# Shaping an antibody Fv against a Stenotrophomonas DUF6508 protein

Our target was a DUF6508 domain-containing protein from Stenotrophomonas, possibly just one domain of it. The site was a patch of helices and loops mixing aromatic and charged side chains.

Target sequence: MTLEPHLTREQLDCFIEYATSVLRSREAGQDVSPALEEFLAAVYAKGFVVPYDWISAYALHARDLEDAALLQSMDLDAFRRAAITHLRMDRFSEGHLKHLLQTGYFAAMAERARQLRTTLRGTP

Starting Fv: VH: QVQLVQSGAEVKKPGASVKVSCKVSGYTFTDYPLHWVRQAPGKGLEWMGGFEFGDTPKIYAQKFQGRVTMTEDTSTDTAYMELSSLRSEDTAVYYCATIMNSDLGGKRFSPWGRGTLVTVSS VL: QSALTQPPSASGSPGQSVTISCTGTSSDTLKKSPVSWYQQHPGKAPKLMIYEDDKRQSGVPDRFSGSKSGNTASLTVSGLQAEDEADYYCSSYDLSELAIVFGTGTKVTVL

Here is the predicted structure of the unmutated complex.
Amino acid sequence: MTLEPHLTREQLDCFIEYATSVLRSREAGQDVSPALEEFLAAVYAKGFVVPYDWISAYALHARDLEDAALLQSMDLDAFRRAAITHLRMDRFSEGHLKHLLQTGYFAAMAERARQLRTTLRGTP
Amino acid sequence: QVQLVQSGAEVKKPGASVKVSCKVSGYTFTDYPLHWVRQAPGKGLEWMGGFEFGDTPKIYAQKFQGRVTMTEDTSTDTAYMELSSLRSEDTAVYYCATIMNSDLGGKRFSPWGRGTLVTVSS
Amino acid sequence: QSALTQPPSASGSPGQSVTISCTGTSSDTLKKSPVSWYQQHPGKAPKLMIYEDDKRQSGVPDRFSGSKSGNTASLTVSGLQAEDEADYYCSSYDLSELAIVFGTGTKVTVL
């Protein structure tokens, strides 16, 4: 069942913009913490994160949730569920998004978001 | 300005329950997780459970599963931890704590409440 | 339930240095998750000293430093002062269990 309220173009654009800023910080060799803080704050404020049982999703799918190949096959709703799980885990604890940056999964999320963003403009 | 204010000390008999409160101020209660940690006299720190807001289940340490219930009241910005079927081994100081961004970058497990002593004796 | 092992005690004279180790009981616990260090004086709540392995919390003197190599983290207290006599705990995360874990604690004595 698709999460409600449905993801908007503006929410996905916010995700992409701030995720790109995090990646630019990393490429510049900077401490990514300020950019990650801004990313989380912006994505939450925009309403990207909605109620979802991310704990059960993590218990069932932990291995798949860090597999970049599976990420590339996710539709918009599956992508949003995976992203919410990672955002919630990082807020519950410390350092999860930094871990995903290190493995390359965070970059893969940003790229998938860009791909999915193009489908919102004209896909029949 | 951030404060986590806990309820006062309690004395309980074995088999009873205790409910400790943690009132927060100086930040938006629903934007940050809340965790409970206890410390028995002369012993180390022990995480009991916690939660992230947003209609998600509470997460309890396996040792306390079935005996602990964590709740919150967003109208009063207060979190609660209830521990049932108390035993003498549950005598401890109970802390609430959160995870917040640091001004110097990153996140850390701070601040903590001052603690609530719960004594369980016959 | 502690996943992190510390020596039970350490000591040094004023002006000396003391290093406290913290080792994950699983071979990769600390490799995957950040380590924090807490100081606790008797009757007080734990005070955060170091977070994200080596970052000092605001107001913590620079004689406190943290490091991590592999599955072992270390807290070094240089230039020991009497006020440094306290218990010290490491902590980290076991995300496979969605749990916060604490070290067994180290009592530091200033001689």
């Amino acid at each position: 069942m698709t999460l409600e309220p449905h993801l908007t173009r503006e929410q996905l654009d916010c995700f992409i913009e701030y995720a790109t800023s995090v990646l630019r910080s990393r490429e510049a060799g900077q401490d990514v913490s300020p950019a990650l803080e801004e990313f989380l704050a912006a994505v939450y404020a925009k309403g990207f994160v909605v109620p979802y049982d991310w704990i059960s999703a993590y218990a069932l799918h932990a291995r798949d949730l860090e597999d970049a190949a599976l990420l590339q096959s996710m539709d918009l709703d599956a992508f949003r569920r995976a992203a919410i799980t990672h955002l919630r885990m990082d807020r519950f604890s410390e350092g999860h998004l930094k871990h995903l940056l290190q493995t390359g999964y965070f970059a893969a999320m940003a790229e998938r978001a860009r791909q999915l963003r193009t489908t919102l403009r004209g896909t029949p | 300005q951030v404060q986590l204010v806990q309820s006062g000390a309690e004395v309980k008999k074995p088999g009873a329950s205790v409910k400790v409160s943690c009132k927060v101020s100086g930040y938006t209660f629903t934007d940050y997780p809340l965790h409970w940690v206890r410390q028995a006299p002369g012993k180390g720190l022990e995480w009991m459970g916690g939660f992230e807001f947003g209609d998600t289940p509470k997460i309890y340490a396996q040792k306390f599963q079935g005996r602990v219930t964590m709740t919150e009241d967003t109208s009063t910005d207060t979190a609660y931890m209830e521990l049932s079927s108390l035993r003498s081994e549950d005598t401890a100081v109970y802390y609430c704590a959160t995870i917040m961004n640091s001004d110097l970058g990153g996140k850390r497990f701070s601040p903590w409440g001052r603690g609530t002593l719960v004594t369980v004796s016959s | 339930q502690s996943a992190l092992t510390q020596p039970p005690s350490a000591s040094g004279s004023p002006g000396q240095s003391v290093t406290i180790s913290c080792t994950g009981t699983s071979s990769d616990t600390l490799k995957k998750s950040p380590v924090s260090w807490y100081q606790q004086h008797p009757g007080k709540a734990p005070k955060l000293m170091i977070y994200e392995d080596d970052k000092r919390q605001s107001g913590v003197p620079d004689r406190f430093s943290g490091s991590k190599s592999g599955n072992t983290a270390s807290l070094t207290v240089s230039g020991l002062q009497a006020e440094d006599e306290a218990d010290y705990y490491c902590s980290s995360y076991d995300l496979s269990e969605l749990a916060i874990v604490f070290g067994t604690g180290t009592k530091v004595t200033v001689l």

Every structure and every effect on binding here was computed, not measured. Numbering runs sequentially along each chain; antibody residues carry VH or VL, and the others belong to the target.

At the start, the Fv met the target's Arg88 to Glu94 stretch, with Trp54, Ile55 and Lys98 among the flanking contacts. We'll compare each variant with the baseline, the best design up to that point.

## 1. VH T56I

Of the baseline and the VH T56I variant, the baseline was by far the better predicted binder. In CDR-H2, VH Thr56 had rested against Trp54. Isoleucine traded its hydroxyl for extra bulk, and the variant had no reliable placement, leaving the cause open.

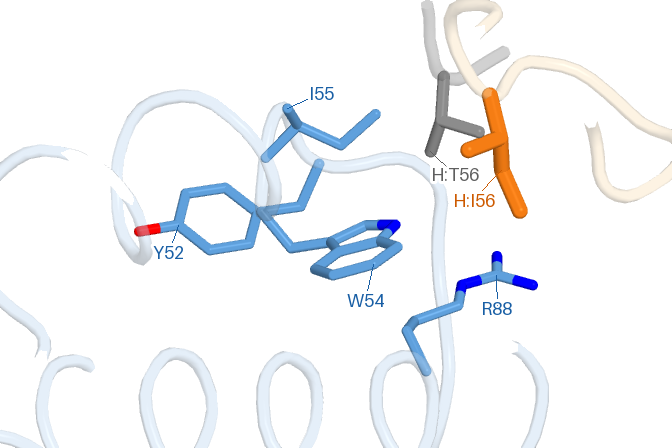
VH T56I near target Tyr52, Trp54, Ile55 and Arg88, with the old side chain gray, the new one orange and the target's residues blue. The close-ups each come from a single predicted structure, whose polar contacts are dashed; the text counts only contacts that most of the models share.

## 2. VH P33A

VH P33A sent predicted binding sharply down. VH Pro33, in CDR-H1, had lain against Phe92, and with alanine no trustworthy complex emerged. Proline's ring may have supplied both a nonpolar surface and a stiff backbone.

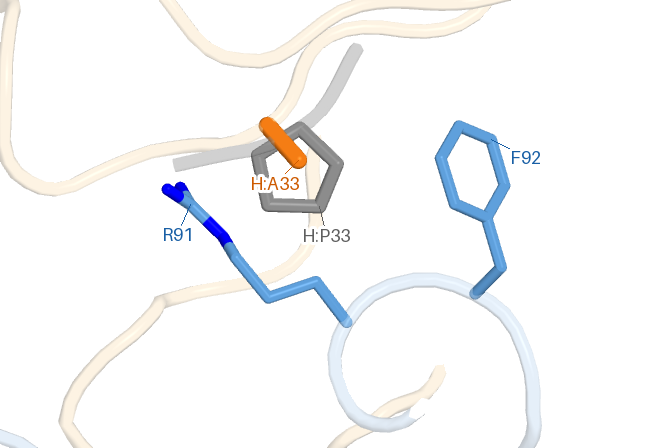
VH P33A beside target Arg91 and Phe92.

## 3. VH S102F and VH F109I

With VH S102F and VH F109I, the Fv likely ranked far below the baseline as a binder. In CDR-H3, VH Ser102 had grazed Glu37, while the backbone of VH Phe109 hydrogen-bonded to Glu94. Either change in shape could have disturbed the loop, but the uncertain model couldn't tell us which.

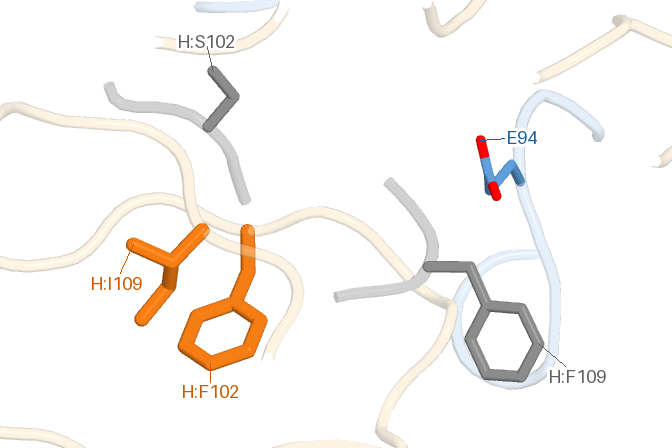
VH F109I and VH S102F laid onto the baseline's pose, with target Glu94.

## 4. VH R108G and VL Y93F

Against the variant carrying VH R108G and VL Y93F, the baseline was much the better predicted binder. VH Arg108 in CDR-H3 had brushed Glu94; VL Tyr93 in CDR-L3 had contacted Ser93 and hydrogen-bonded to Glu94. The pair removed a charge and a hydroxyl near that acid, and glycine may have loosened CDR-H3. No dependable complex remained, and we couldn't divide the blame.

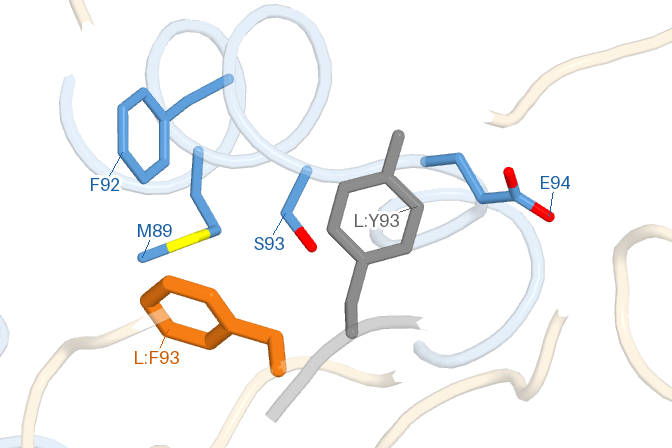
VL Y93F near target Met89, Phe92, Ser93 and Glu94.

## 5. VH E52I and VH I99L

VH E52I with VH I99L left predicted binding about flat. In CDR-H2, VH Glu52 had formed salt bridges with Arg88 and Arg91; isoleucine merely leaned on Arg88. In CDR-H3, VH Leu99 lost isoleucine's contact with Ser93.

The Fv also shifted, giving up two backbone hydrogen bonds and the contact between VH Pro33 and Phe92. But VH Asp31 now reached Tyr44 and formed a salt bridge with Arg88, and VH Tyr32 met Arg91, perhaps compensating. We kept the baseline.

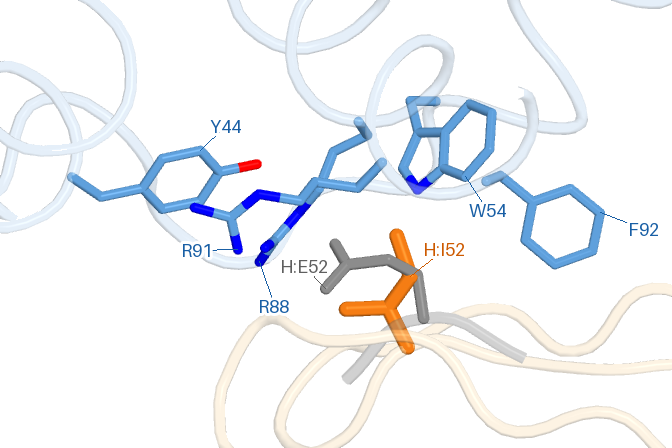
VH E52I near target Tyr44, Trp54, Arg88, Arg91 and Phe92.

## 6. VH H35F and VH S102V

With VH H35F and VH S102V, the Fv was predicted to rank well beneath the baseline. VH His35, in CDR-H1, had touched Phe92 and hydrogen-bonded to its backbone, a bond phenylalanine's ring cannot make. That was a plausible cause, but valine also replaced the serine near Glu37, and the variant couldn't be placed with confidence.

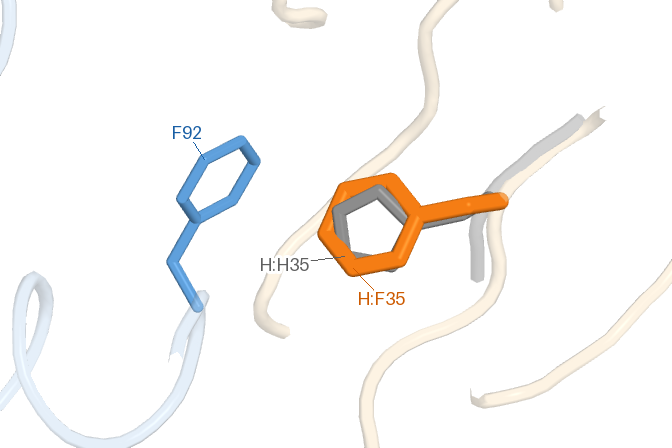
VH H35F laid onto the baseline's pose, with target Phe92.

## 7. VH F51Y and VH E52R

Between the baseline and the variant with VH F51Y and VH E52R, the prediction heavily favored the baseline. VH Phe51 in CDR-H2 had only skimmed Phe92. Next door, arginine put a positive charge where glutamate had paired with Arg88 and Arg91. Repulsion seemed likely, although no convincing complex emerged and the tyrosine may have contributed.

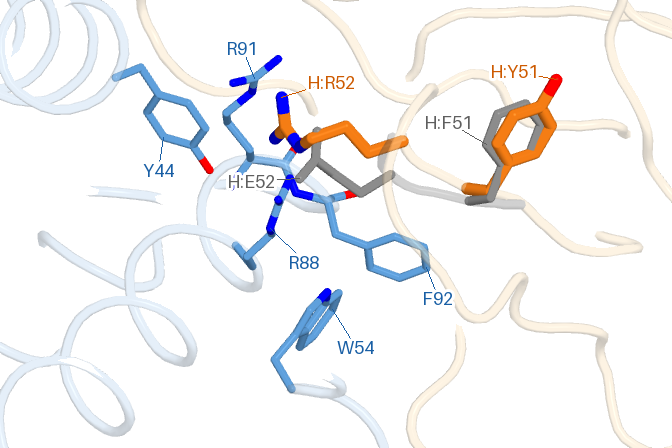
VH E52R and VH F51Y laid onto the baseline's pose, with target Tyr44, Trp54, Arg88, Arg91 and Phe92.

## 8. VL P34N

VL P34N brought a steep fall in predicted binding. In CDR-L1, VL Pro34 had sat against Glu94. Asparagine could in principle hydrogen-bond to an acid, yet the binding arrangement became uncertain, suggesting that proline's shape or rigidity mattered more.

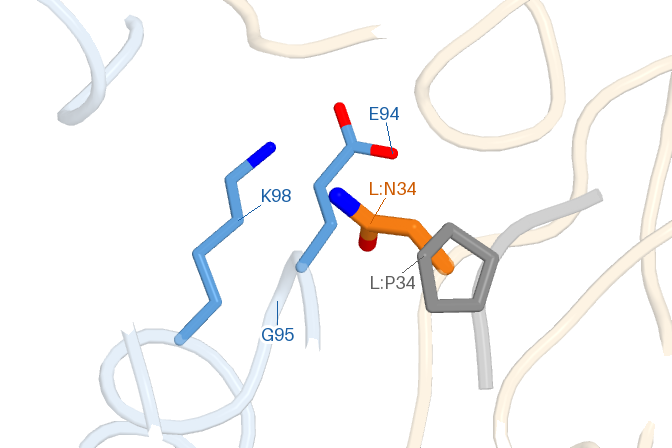
VL P34N near target Glu94, Gly95 and Lys98.

## 9. VH T56I and VL L98I

With VH T56I and VL L98I, the Fv likely ranked far behind the baseline. VL Leu98, in CDR-L3, had nestled against Ile55, Tyr58 and Met89, a hydrophobic patch where isoleucine would branch differently. The placement was unreliable, but the VH replacement beside Trp54 had done that alone, so we learned little about VL L98I.

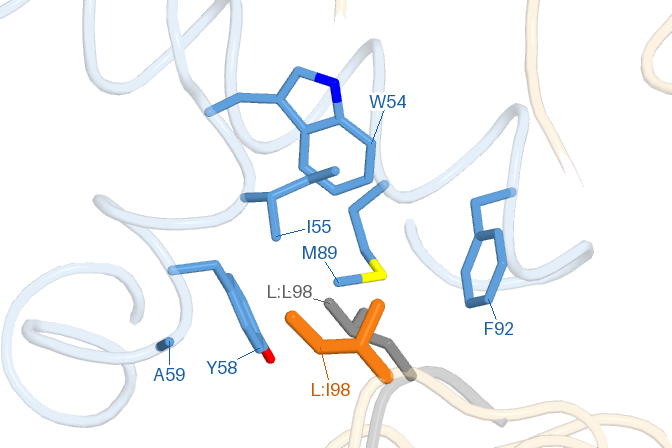
VL L98I near target Trp54, Ile55, Tyr58, Ala59, Met89 and Phe92.

## 10. VH G105R and VL E52Q

Compared with the variant combining VH G105R and VL E52Q, the baseline was the far stronger predicted binder. VH Gly105 in CDR-H3 had just reached Ser33, and VL Glu52 in CDR-L2 had formed a salt bridge with Lys98. Arginine might have crowded the loop, and glutamine removed the bridge's negative charge. Without a credible complex, neither explanation could be singled out.

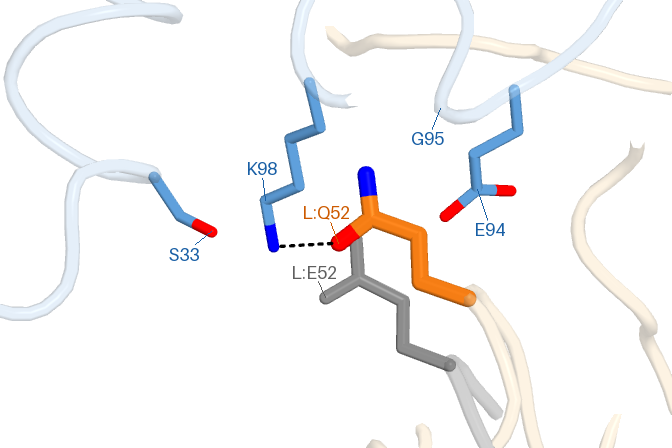
VL E52Q near target Ser33, Glu94, Gly95 and Lys98.

## 11. VH F109Y

VH F109Y drove predicted binding far down, leaving no dependable model. This CDR-H3 residue had bonded to Glu94 through its backbone, which tyrosine shares, so the contacts didn't explain the loss. Perhaps the loop needed precisely phenylalanine's shape.

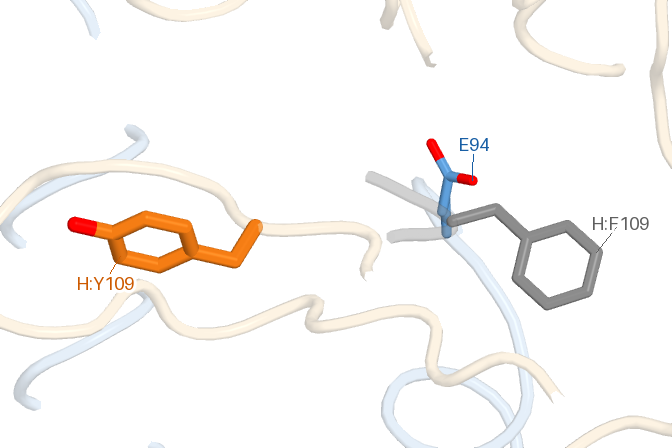
VH F109Y laid onto the baseline's pose, with target Glu94.

## 12. VH L34I and VL L95Y

With VH L34I and VL L95Y, the Fv was predicted to rank above the baseline. VH residue 34, in CDR-H1, made no lasting target contact before or after. In CDR-L3, VL Leu95 had touched Met89; tyrosine instead lay against Tyr58 and His96 and hydrogen-bonded to the histidine. A ring with a polar tip plausibly suited those neighbors, though neither replacement was tested alone.

Elsewhere, VH Glu52 gained contact with Phe92, and VL Tyr93 with Met89 and Phe92. VL Tyr93 lost its hydrogen bond to Glu94, VH Lys107 its contact with Glu94, and VH Thr30 its backbone bond to Arg91. Both replacements entered the baseline.

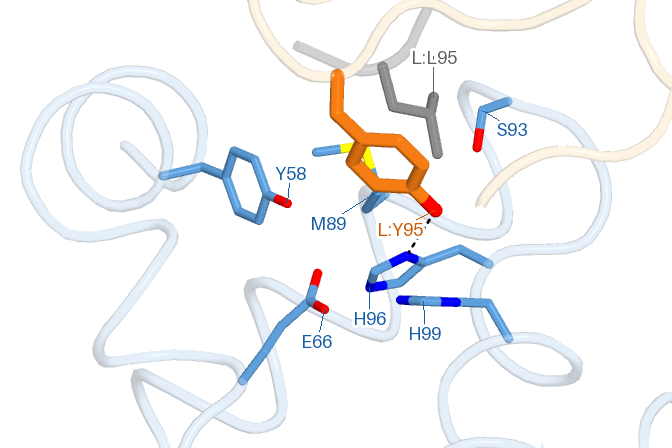
VL L95Y near target Tyr58, Glu66, Met89, Ser93, His96 and His99.

## 13. VL Y93F

Of the new baseline and its VL Y93F variant, the variant was the better predicted binder, and we carried it forward. Phenylalanine kept tyrosine's contacts with Met89, Phe92 and Ser93, while VL Glu52 lost some packing against Lys98.

Remember that the hydroxyl had already lost its bond to Glu94, so removing it may have spared the cost of burying an unpaired polar group. In variant 4, this replacement had come with VH R108G, in a baseline that still had that bond. Either difference could explain the contrast.

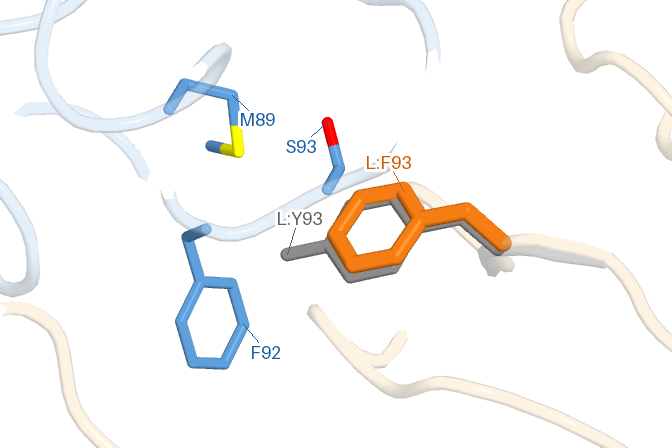
VL Y93F beside target Met89, Phe92 and Ser93.

## 14. VH E52Q

VH E52Q lowered predicted binding. Glutamate had touched Trp54, Arg88, Arg91 and Phe92, with salt bridges to both arginines; neutral glutamine kept only packing against Arg88. Added contacts from VL Glu52 to Lys98 and VL Tyr95 to Met89 apparently fell short. Charge seemed useful here, although variant 5 suggested that a shifted Fv could manage without it. The baseline stayed.

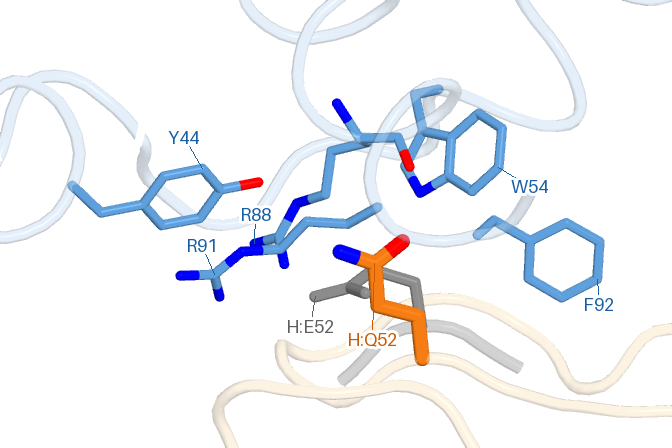
VH E52Q near target Tyr44, Trp54, Arg88, Arg91 and Phe92.

## 15. VL K31R

With VL K31R, the Fv likely ranked alongside the baseline. In CDR-L1, lysine had scarcely reached Gln102, and arginine found no stable partner. Keeping the charge at the interface's edge apparently changed little, so we retained lysine.

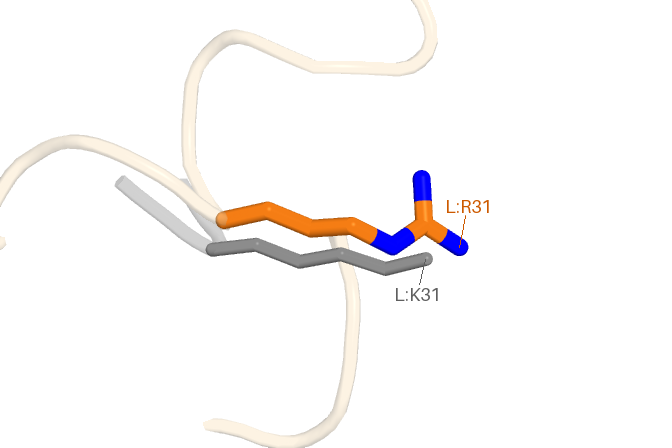
VL K31R, with no target residue close enough to be drawn.

## What the predictions favored

The best design was variant 13, carrying VH L34I, VL L95Y and VL Y93F. Its modelled interface was confident, and its predicted binding far exceeded the starting Fv's.

Final Fv: VH: QVQLVQSGAEVKKPGASVKVSCKVSGYTFTDYPIHWVRQAPGKGLEWMGGFEFGDTPKIYAQKFQGRVTMTEDTSTDTAYMELSSLRSEDTAVYYCATIMNSDLGGKRFSPWGRGTLVTVSS VL: QSALTQPPSASGSPGQSVTISCTGTSSDTLKKSPVSWYQQHPGKAPKLMIYEDDKRQSGVPDRFSGSKSGNTASLTVSGLQAEDEADYYCSSFDYSELAIVFGTGTKVTVL

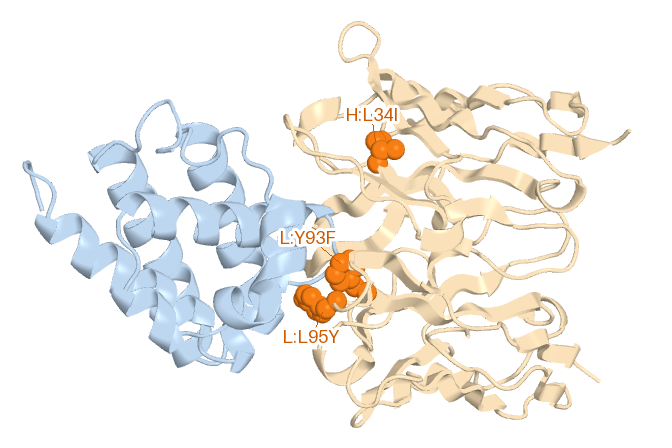
The whole final complex, with the target pale blue, the Fv pale orange and side chains that differ from the start as orange spheres.

So what did this target want? The predictions favored close packing around Phe92, from VH Pro33, VH Trp47, VH Ile59 and VL Phe93, with VH His35 bonding to its backbone. They favored tyrosine at VL 95 against Tyr58 and His96, beside nonpolar VL Leu98. Around that core they favored complementary charges: VH Glu52 for Arg88 and Arg91, VH Lys107 for Asp90, and VL Glu52 for Lys98, though only the first was tested alone.

They argued against giving up the prolines at VH 33 and VL 34, enlarging VH Thr56 to isoleucine, or neutralizing VH Glu52 without compensation. They also disfavored an added hydroxyl on VH Phe109, and one on VL 93 once it had no partner.